# Shaping a minibinder for a shark profilin-3-like protein

The surface our binder covers on this profilin-3-like protein from sharks (Selachii) is a stretch of strands bordered by helices and loops. It mixes exposed hydrophobic side chains with charged ones, and the 63-residue minibinder lays two helices across it.

Target sequence: MLDWKEYIASVLQDSAIADIAIVGCTPKNKKIWACRSDGVLGQITSQEVEVIIDKDRKSILQNGITIGGKKYSIIRDNMLLEKNPSMDIRTLGDEGKSICIGRLPKALMFLMGQKGVHGGVVNKKLHDLVDSLNRNDNI

Starting binder: QEIREKMNELLTKLYQEYDIDVYDLGYAFVIGDFEEFKKYLEEIAEEHPEAKEVVEEFKKLIQ

Here is the predicted structure of the unmutated complex.
Amino acid sequence: MLDWKEYIASVLQDSAIADIAIVGCTPKNKKIWACRSDGVLGQITSQEVEVIIDKDRKSILQNGITIGGKKYSIIRDNMLLEKNPSMDIRTLGDEGKSICIGRLPKALMFLMGQKGVHGGVVNKKLHDLVDSLNRNDNI
Amino acid sequence: QEIREKMNELLTKLYQEYDIDVYDLGYAFVIGDFEEFKKYLEEIAEEHPEAKEVVEEFKKLIQ
């Protein structure tokens, strides 16, 4: 049985990563499974998850989304793909941070890079983590 | 509206079909730095001639 609190603690040992959360994405469970107690991703809402997994992508590509009430622009949206679904978002400007959102069978993984970390680095890290979890399949 | 969806479709195509890292291209588009966007497109066309048709579709989108 995977302990999600231990899992995110191990991921946070990577100095490039500012935050991580695992959040349910099924109709019955859109609650946070694990997050940092002092992190920004701990404020993700079920409504925000619903927006992220919605089949209608037009509005979010134009207008962005919110995570914990903060607005993010969509850089790349691959969330509806069958193979390797993910979405890259960030706050804009030099002080912005990148988030990559990936899909697990019943949850989303939100991975936030530290200030100054390229969003492509965060994306690659996200996909490596998801691939590793899928191979070990205890989720 | 339609432009944003087409842009995302082309980014996805480069990433999935050609294994090209297109984060900087997407970022340049979102912030409206179209000179940087064109620079990245030309770099992709030079480094990945197999993706030339997709690059030409991008160029038409930003005219």
């Amino acid at each position: 049985m995977l302990d999600w609190k231990e899992y995110i603690a191990s991921v946070l040992q990577d100095s490039a990563i500012a935050d991580i959360a695992i959040v349910g994405c099924t109709p019955k469970n859109k609650k946070i499974w694990a997050c940092r107690s002092d992190g920004v991703l701990g404020q993700i809402t079920s409504q925000e998850v619903e927006v992220i997994i919605d089949k209608d992508r037009k509005s979010i590509l134009q207008n962005g989304i919110t995570i914990g009430g903060k607005k993010y622009s969509i850089i790349r949206d691959n969330m509806l793909l069958e193979k390797n679904p993910s979405m890259d978002i960030r706050t804009l400007g030099d002080e912005g941070k990148s988030i990559c959102i990936g899909r697990l069978p019943k949850a989303l993984m939100f991975l936030m890079g530290q200030k100054g970390v390229h969003g492509g680095v965060v994306n690659k890290k996200l996909h490596d983590l998801v691939d590793s979890l899928n191979r070990n399949d205890n989720i | 509206q339609e432009i944003r969806e087409k842009m995302n479709e082309l980014l996805t195509k480069l990433y999935q079909e050609y294994d090209i890292d297109v984060y900087d291209l997407g970022y340049a588009f979102v912030i409206g730095d179209f000179e940087e966007f064109k620079k990245y497109l030309e770099e992709i066309a030079e480094e990945h001639p197999e993706a030339k048709e997709v690059v030409e579709e991008f160029k038409k989108l930003i005219q």

All structures here are models, and the effects on binding are estimates untested by experiment. Each step makes one swap in the parent, the best design so far, and is judged against it.

## 1. What does Glu5Asp do in the binder's first helix?

Prediction: The variant ranks lower. Glutamate and aspartate both rest against the target's Lys58, so the contacts don't explain the drop. Aspartate is shorter and less suited to helices, either of which could matter.

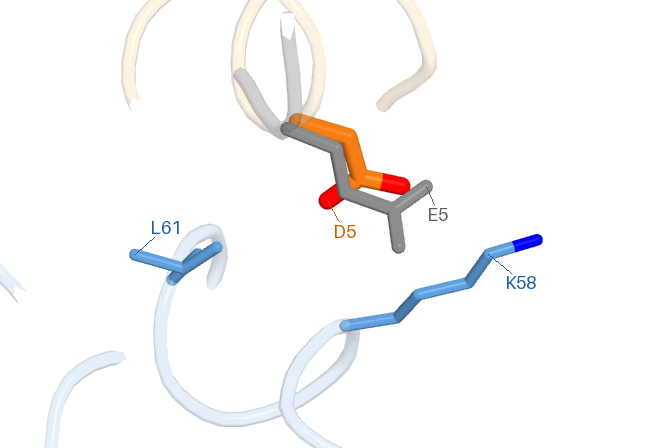
Glu5Asp near the target's Lys58 and Leu61, with the old side chain gray, the new one orange and target residues blue. Only one of the repeated predictions is pictured each time, with dashes for its possible hydrogen bonds; the text counts only contacts that most of the models share.

## 2. How does Gln1Ser fare at the N-terminus?

Prediction: Binding is improved, and this design becomes the parent. Glutamine only grazes the target's Gln62, while serine grazes both Gln62 and Lys58. Such faint contacts explain little, though serine is good at capping the start of a helix and may steady this one.

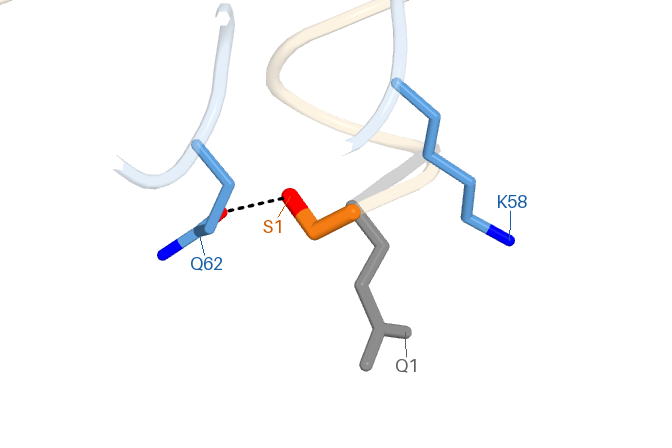
Gln1Ser beside the target's Lys58 and Gln62.

## 3. What follows from Tyr23Leu in the second helix?

Prediction: The swap is expected to reduce affinity. Tyrosine nestles among the target's Ile75, Arg76, Asp88, His118, Gly119 and Gly120, and hydrogen-bonds to Ser98. Leucine, shorter and without a hydroxyl, loses His118, Gly120 and that bond. The binder's Leu11 settles against Arg76, apparently without making up the loss.

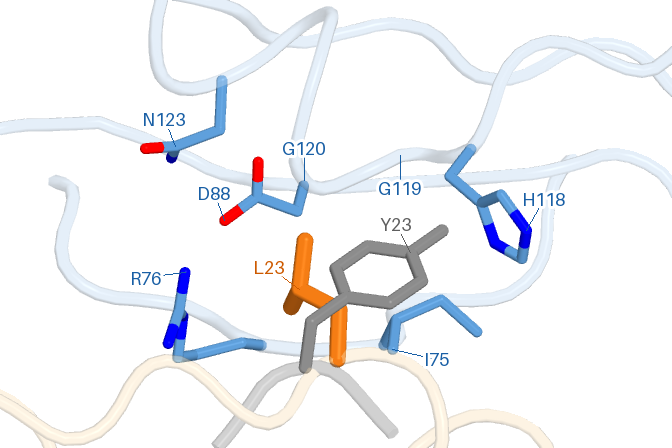
Tyr23Leu among target residues including Ile75, Arg76, Asp88 and His118.

## 4. How does Glu5Gln compare with the parent?

Prediction: It ranks about level, so glutamate stays. Glutamine lies against the target's Lys58 just as glutamate does, with the same length but no charge. Together with the aspartate result, this suggests that shape counts for more here than a negative charge.

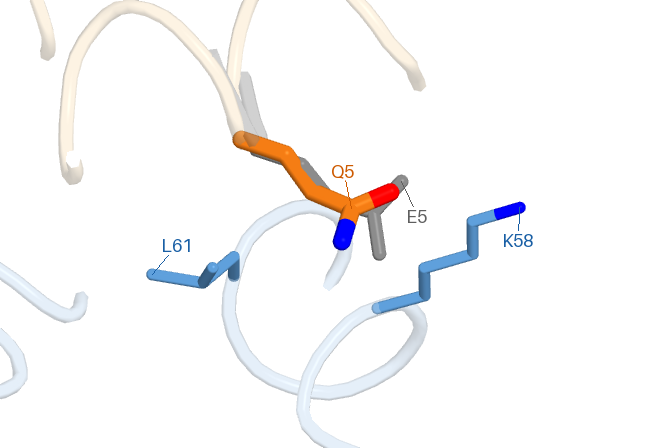
Glu5Gln near the target's Lys58 and Leu61.

## 5. What is the effect of Val30Ala in the second helix?

Prediction: This is a poorer predicted binder. Valine's branched side chain presses on the target's hydrophobic Ile75 and Leu92. Alanine merely brushes these and Ile74, probably leaving the patch underfilled.

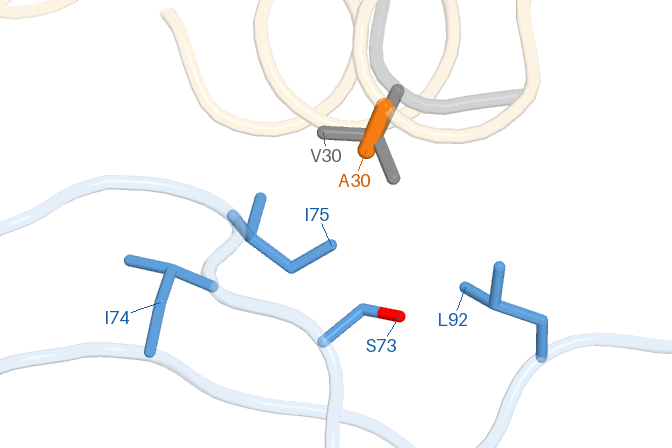
Val30Ala facing the target's Ser73, Ile74, Ile75 and Leu92.

## 6. Where does Tyr23Lys leave the design?

Prediction: It ranks far lower. The model cannot place this variant on the target with confidence, so there are no new contacts to read. Lysine lacks the ring and hydroxyl that meet the target's Ile75 and Ser98, and its positive charge may be unwelcome near Arg76, even with Asp88 close by.

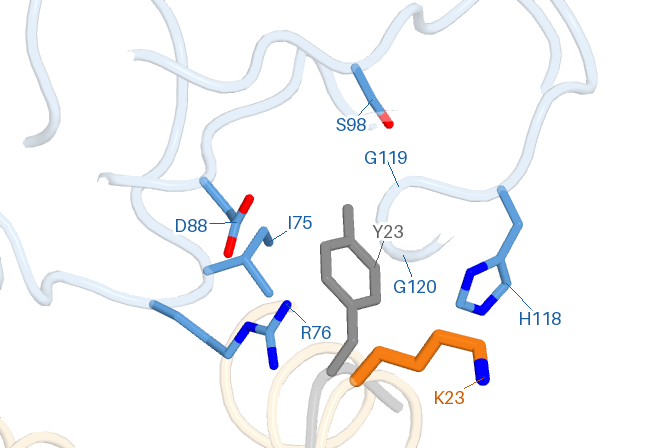
Tyr23Lys, laid onto the earlier design's pose, with target residues including Ile75, Arg76, Asp88 and Ser98.

## 7. What happens with Asp24His, one position along?

Prediction: The swap is expected to be severely damaging. Histidine keeps aspartate's hydrogen bond to the target's His118 and also leans against it, but the binder's Tyr23 loses contact with Arg76. The bulkier ring may disturb its neighbor, though the contacts hardly account for so large a fall.

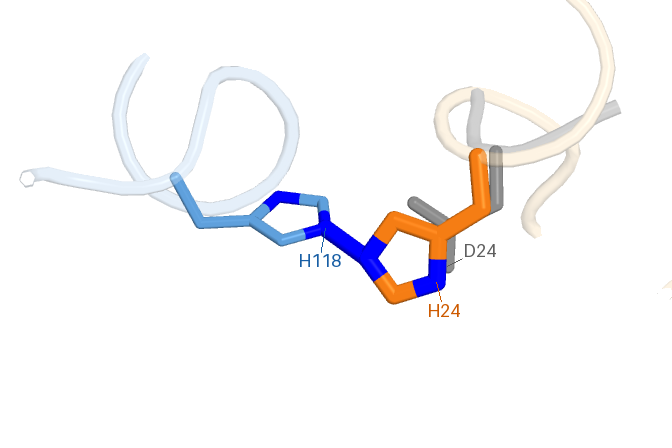
Asp24His next to the target's His118.

## 8. What does Glu5Arg do in the first helix?

Prediction: Binding is reduced. Arginine gives up glutamate's contact with the target's Lys58 and only skims Leu61. Since neutral glutamine is tolerated, the likelier problem is a long, positive side chain beside a lysine, rather than the missing acid.

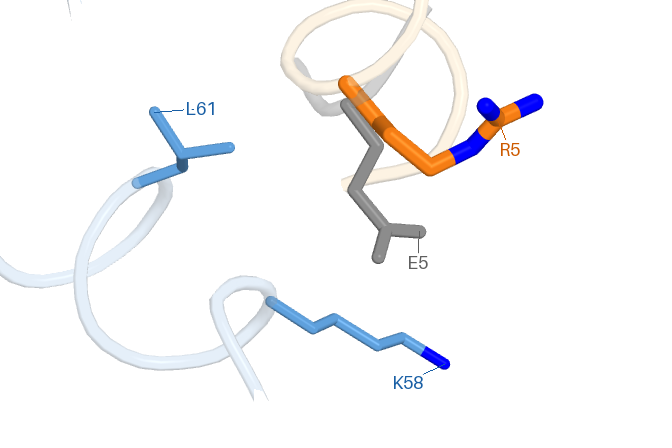
Glu5Arg near the target's Lys58 and Leu61.

## 9. How does Val30His turn out?

Prediction: The design is a much poorer predicted binder. Histidine keeps valine's contact with the target's Ile75 but loses Leu92. Elsewhere, the binder's Val22 moves against Arg76, while its Arg4 loses hydrogen bonds to the backbone of the target's Leu61 and Ile74. A polar ring seems to fit this hydrophobic patch badly enough to shift the binder.

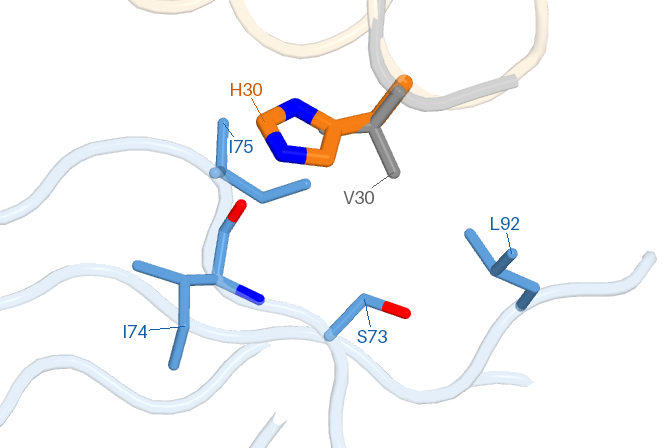
Val30His facing the target's Ser73, Ile74, Ile75 and Leu92.

## 10. What comes of Val22Thr in the loop before the second helix?

Prediction: Affinity is expected to rise, and the Gln1Ser/Val22Thr design becomes the parent. Valine scarcely reaches the target's Arg76, whereas threonine hydrogen-bonds to it. Trading a methyl for a hydroxyl keeps nearly the same shape while giving the arginine a polar partner, which plausibly explains the gain.

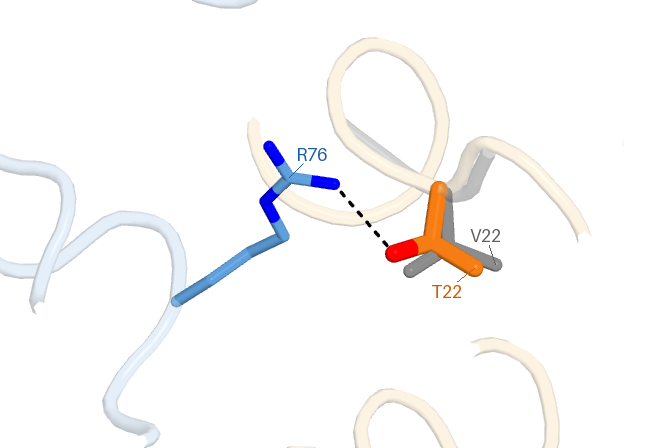
Val22Thr beside the target's Arg76.

## 11. Does Leu11Met matter in the first helix?

Prediction: Binding is essentially unchanged, and leucine stays. Leucine lightly touches the target's Ile75 and Arg76, while the more flexible methionine sits firmly against Arg76 alone. The closer contact brings no evident benefit.

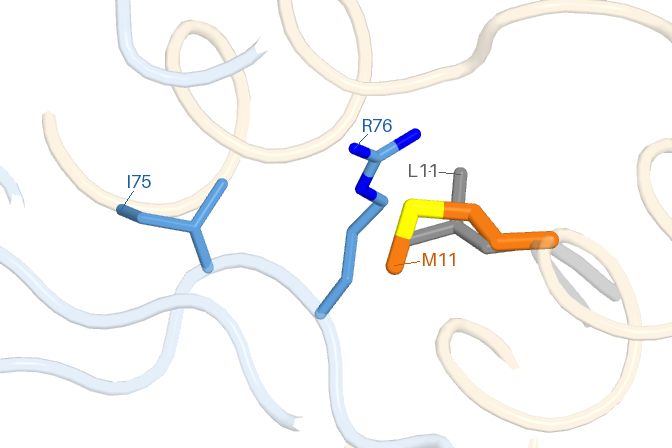
Leu11Met near the target's Ile75 and Arg76.

## 12. How does the loop respond to Thr22Trp?

Prediction: The variant ranks far below the parent. Tryptophan lies against the target's Arg76 and Asp88, but threonine's hydrogen bond is gone. Farther off, the binder's Ser1 loses its backbone hydrogen bond to Gln62, and its Thr12 and Gln16 come away from Leu81. The large ring may be levering the first helix out of place.

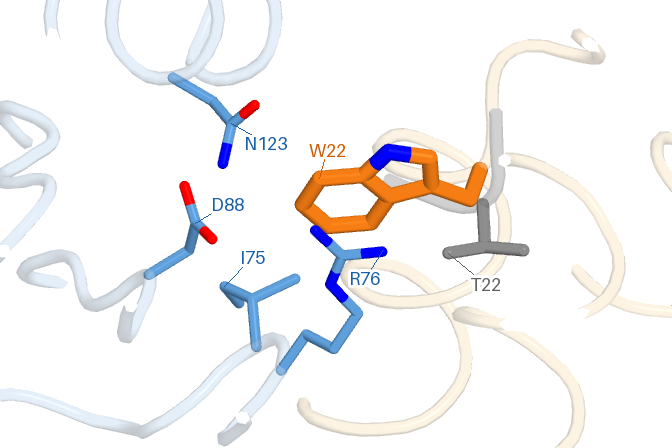
Thr22Trp with the target's Ile75, Arg76, Asp88 and Asn123.

## 13. What about Asp21His in the same loop?

Prediction: The swap is tolerated, with no gain, so the parent stands. Aspartate's salt bridge to the target's Arg76 gives way to a glancing histidine contact. The binder's Tyr23 also loses touch with Arg76, and Thr22 now hydrogen-bonds to it through the backbone instead. The salt bridge appears dispensable, perhaps because the arginine still has a partner.

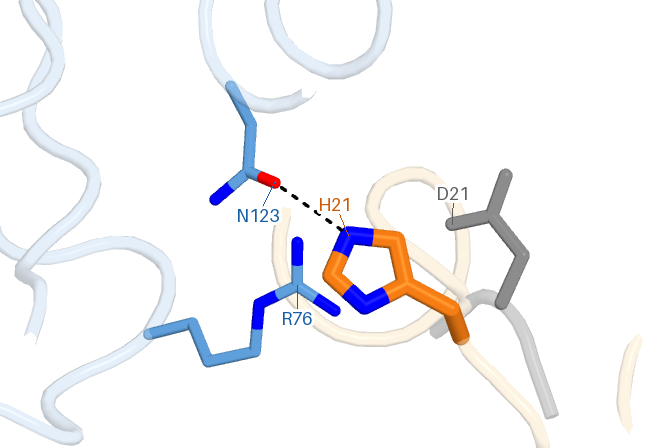
Asp21His near the target's Arg76 and Asn123.

## 14. What does Ile31Met change in the second helix?

Prediction: The ranking holds about steady, and isoleucine is kept. Both side chains cover the target's Leu92, which suggests that a branched or an unbranched hydrophobic residue can do this job.

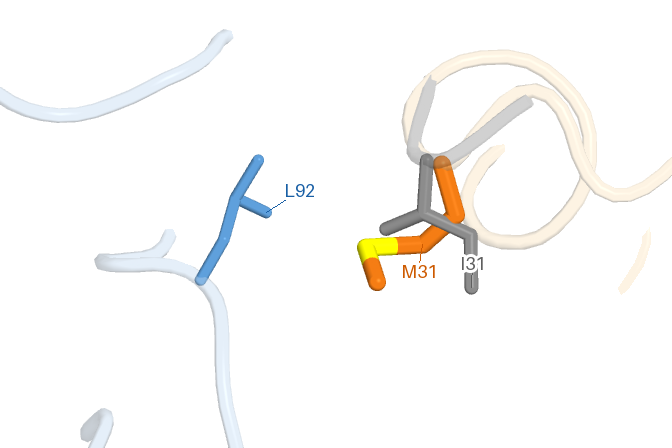
Ile31Met against the target's Leu92.

## 15. How does Asp24Ser perform?

Prediction: Binding is much the same, so aspartate remains. Serine preserves the hydrogen bond to the target's His118. The binder's Thr12 also draws against Asn78 and its Tyr15 hydrogen-bonds to Asn123, without net benefit. Set beside histidine, this suggests that position 24 needs to be small and polar but not necessarily charged.

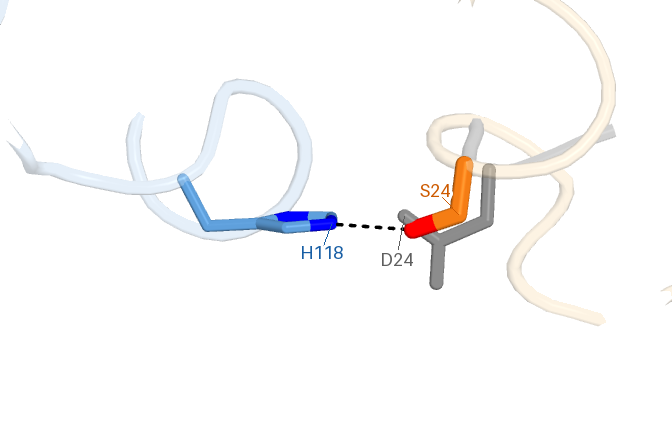
Asp24Ser next to the target's His118.

## 16. What is the result of Thr22Gln?

Prediction: Affinity is expected to fall. Glutamine loses threonine's hydrogen bond and only grazes the target's Arg76, although the binder's Leu11 moves against that arginine. Polarity alone seems insufficient: the longer side chain probably puts its polar group in the wrong place.

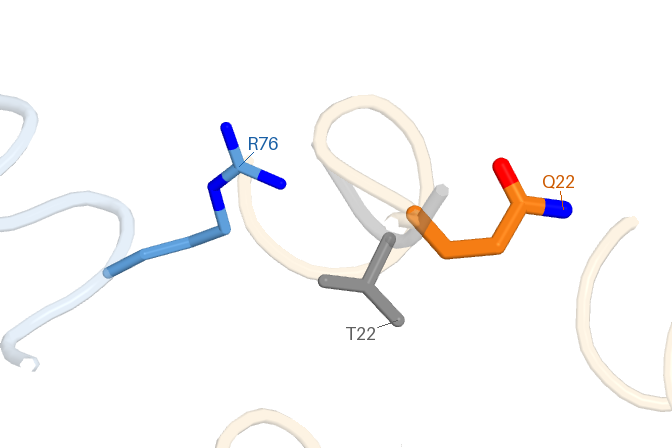
Thr22Gln beside the target's Arg76.

## What this target wants from a binder

The best design overall is Gln1Ser/Val22Thr. It ranks far above the starting binder, and its interface is modeled with confidence.

Final binder: SEIREKMNELLTKLYQEYDIDTYDLGYAFVIGDFEEFKKYLEEIAEEHPEAKEVVEEFKKLIQ

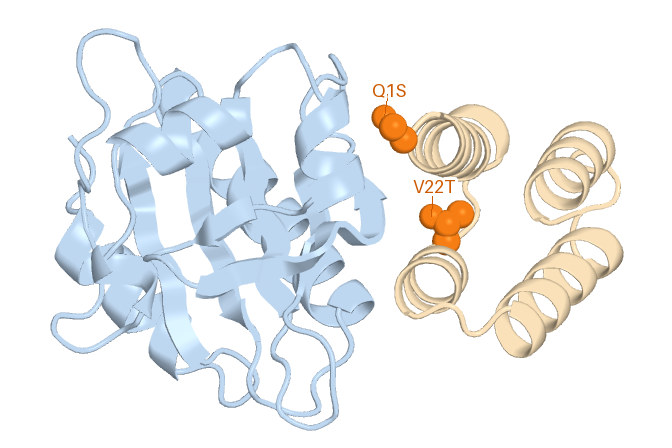
The final complex, with the target pale blue, the binder pale orange and the side chains changed by Gln1Ser/Val22Thr as orange spheres.

In the binder's second helix, the predictions favor tyrosine at position 23, filling the site around the target's Ile75 and Asp88 and hydrogen-bonding to Ser98. They favor a small polar residue, aspartate or serine, at 24 to meet His118. The Ile75 and Leu92 patch suits hydrophobic partners: valine at 30, and isoleucine or methionine at 31. The binder's Tyr27 also lies against Ile75 and Arg90, but is never varied.

In the loop, the models prefer compact threonine at 22, bonded to the target's Arg76, while 21 accepts aspartate or histidine. In and just before the first helix, they favor serine at 1 and glutamate or glutamine at 5, with leucine or methionine at 11. The binder's Arg4, Asn8, Thr12 and Gln16 meet the target from Leu61 to Leu81, though no swap probes their importance.

The swaps predicted to cost most are tryptophan at 22, lysine at 23, and histidine at 24 or 30. The predictions also discourage aspartate or arginine at 5, glutamine at 22, leucine at 23 and alanine at 30.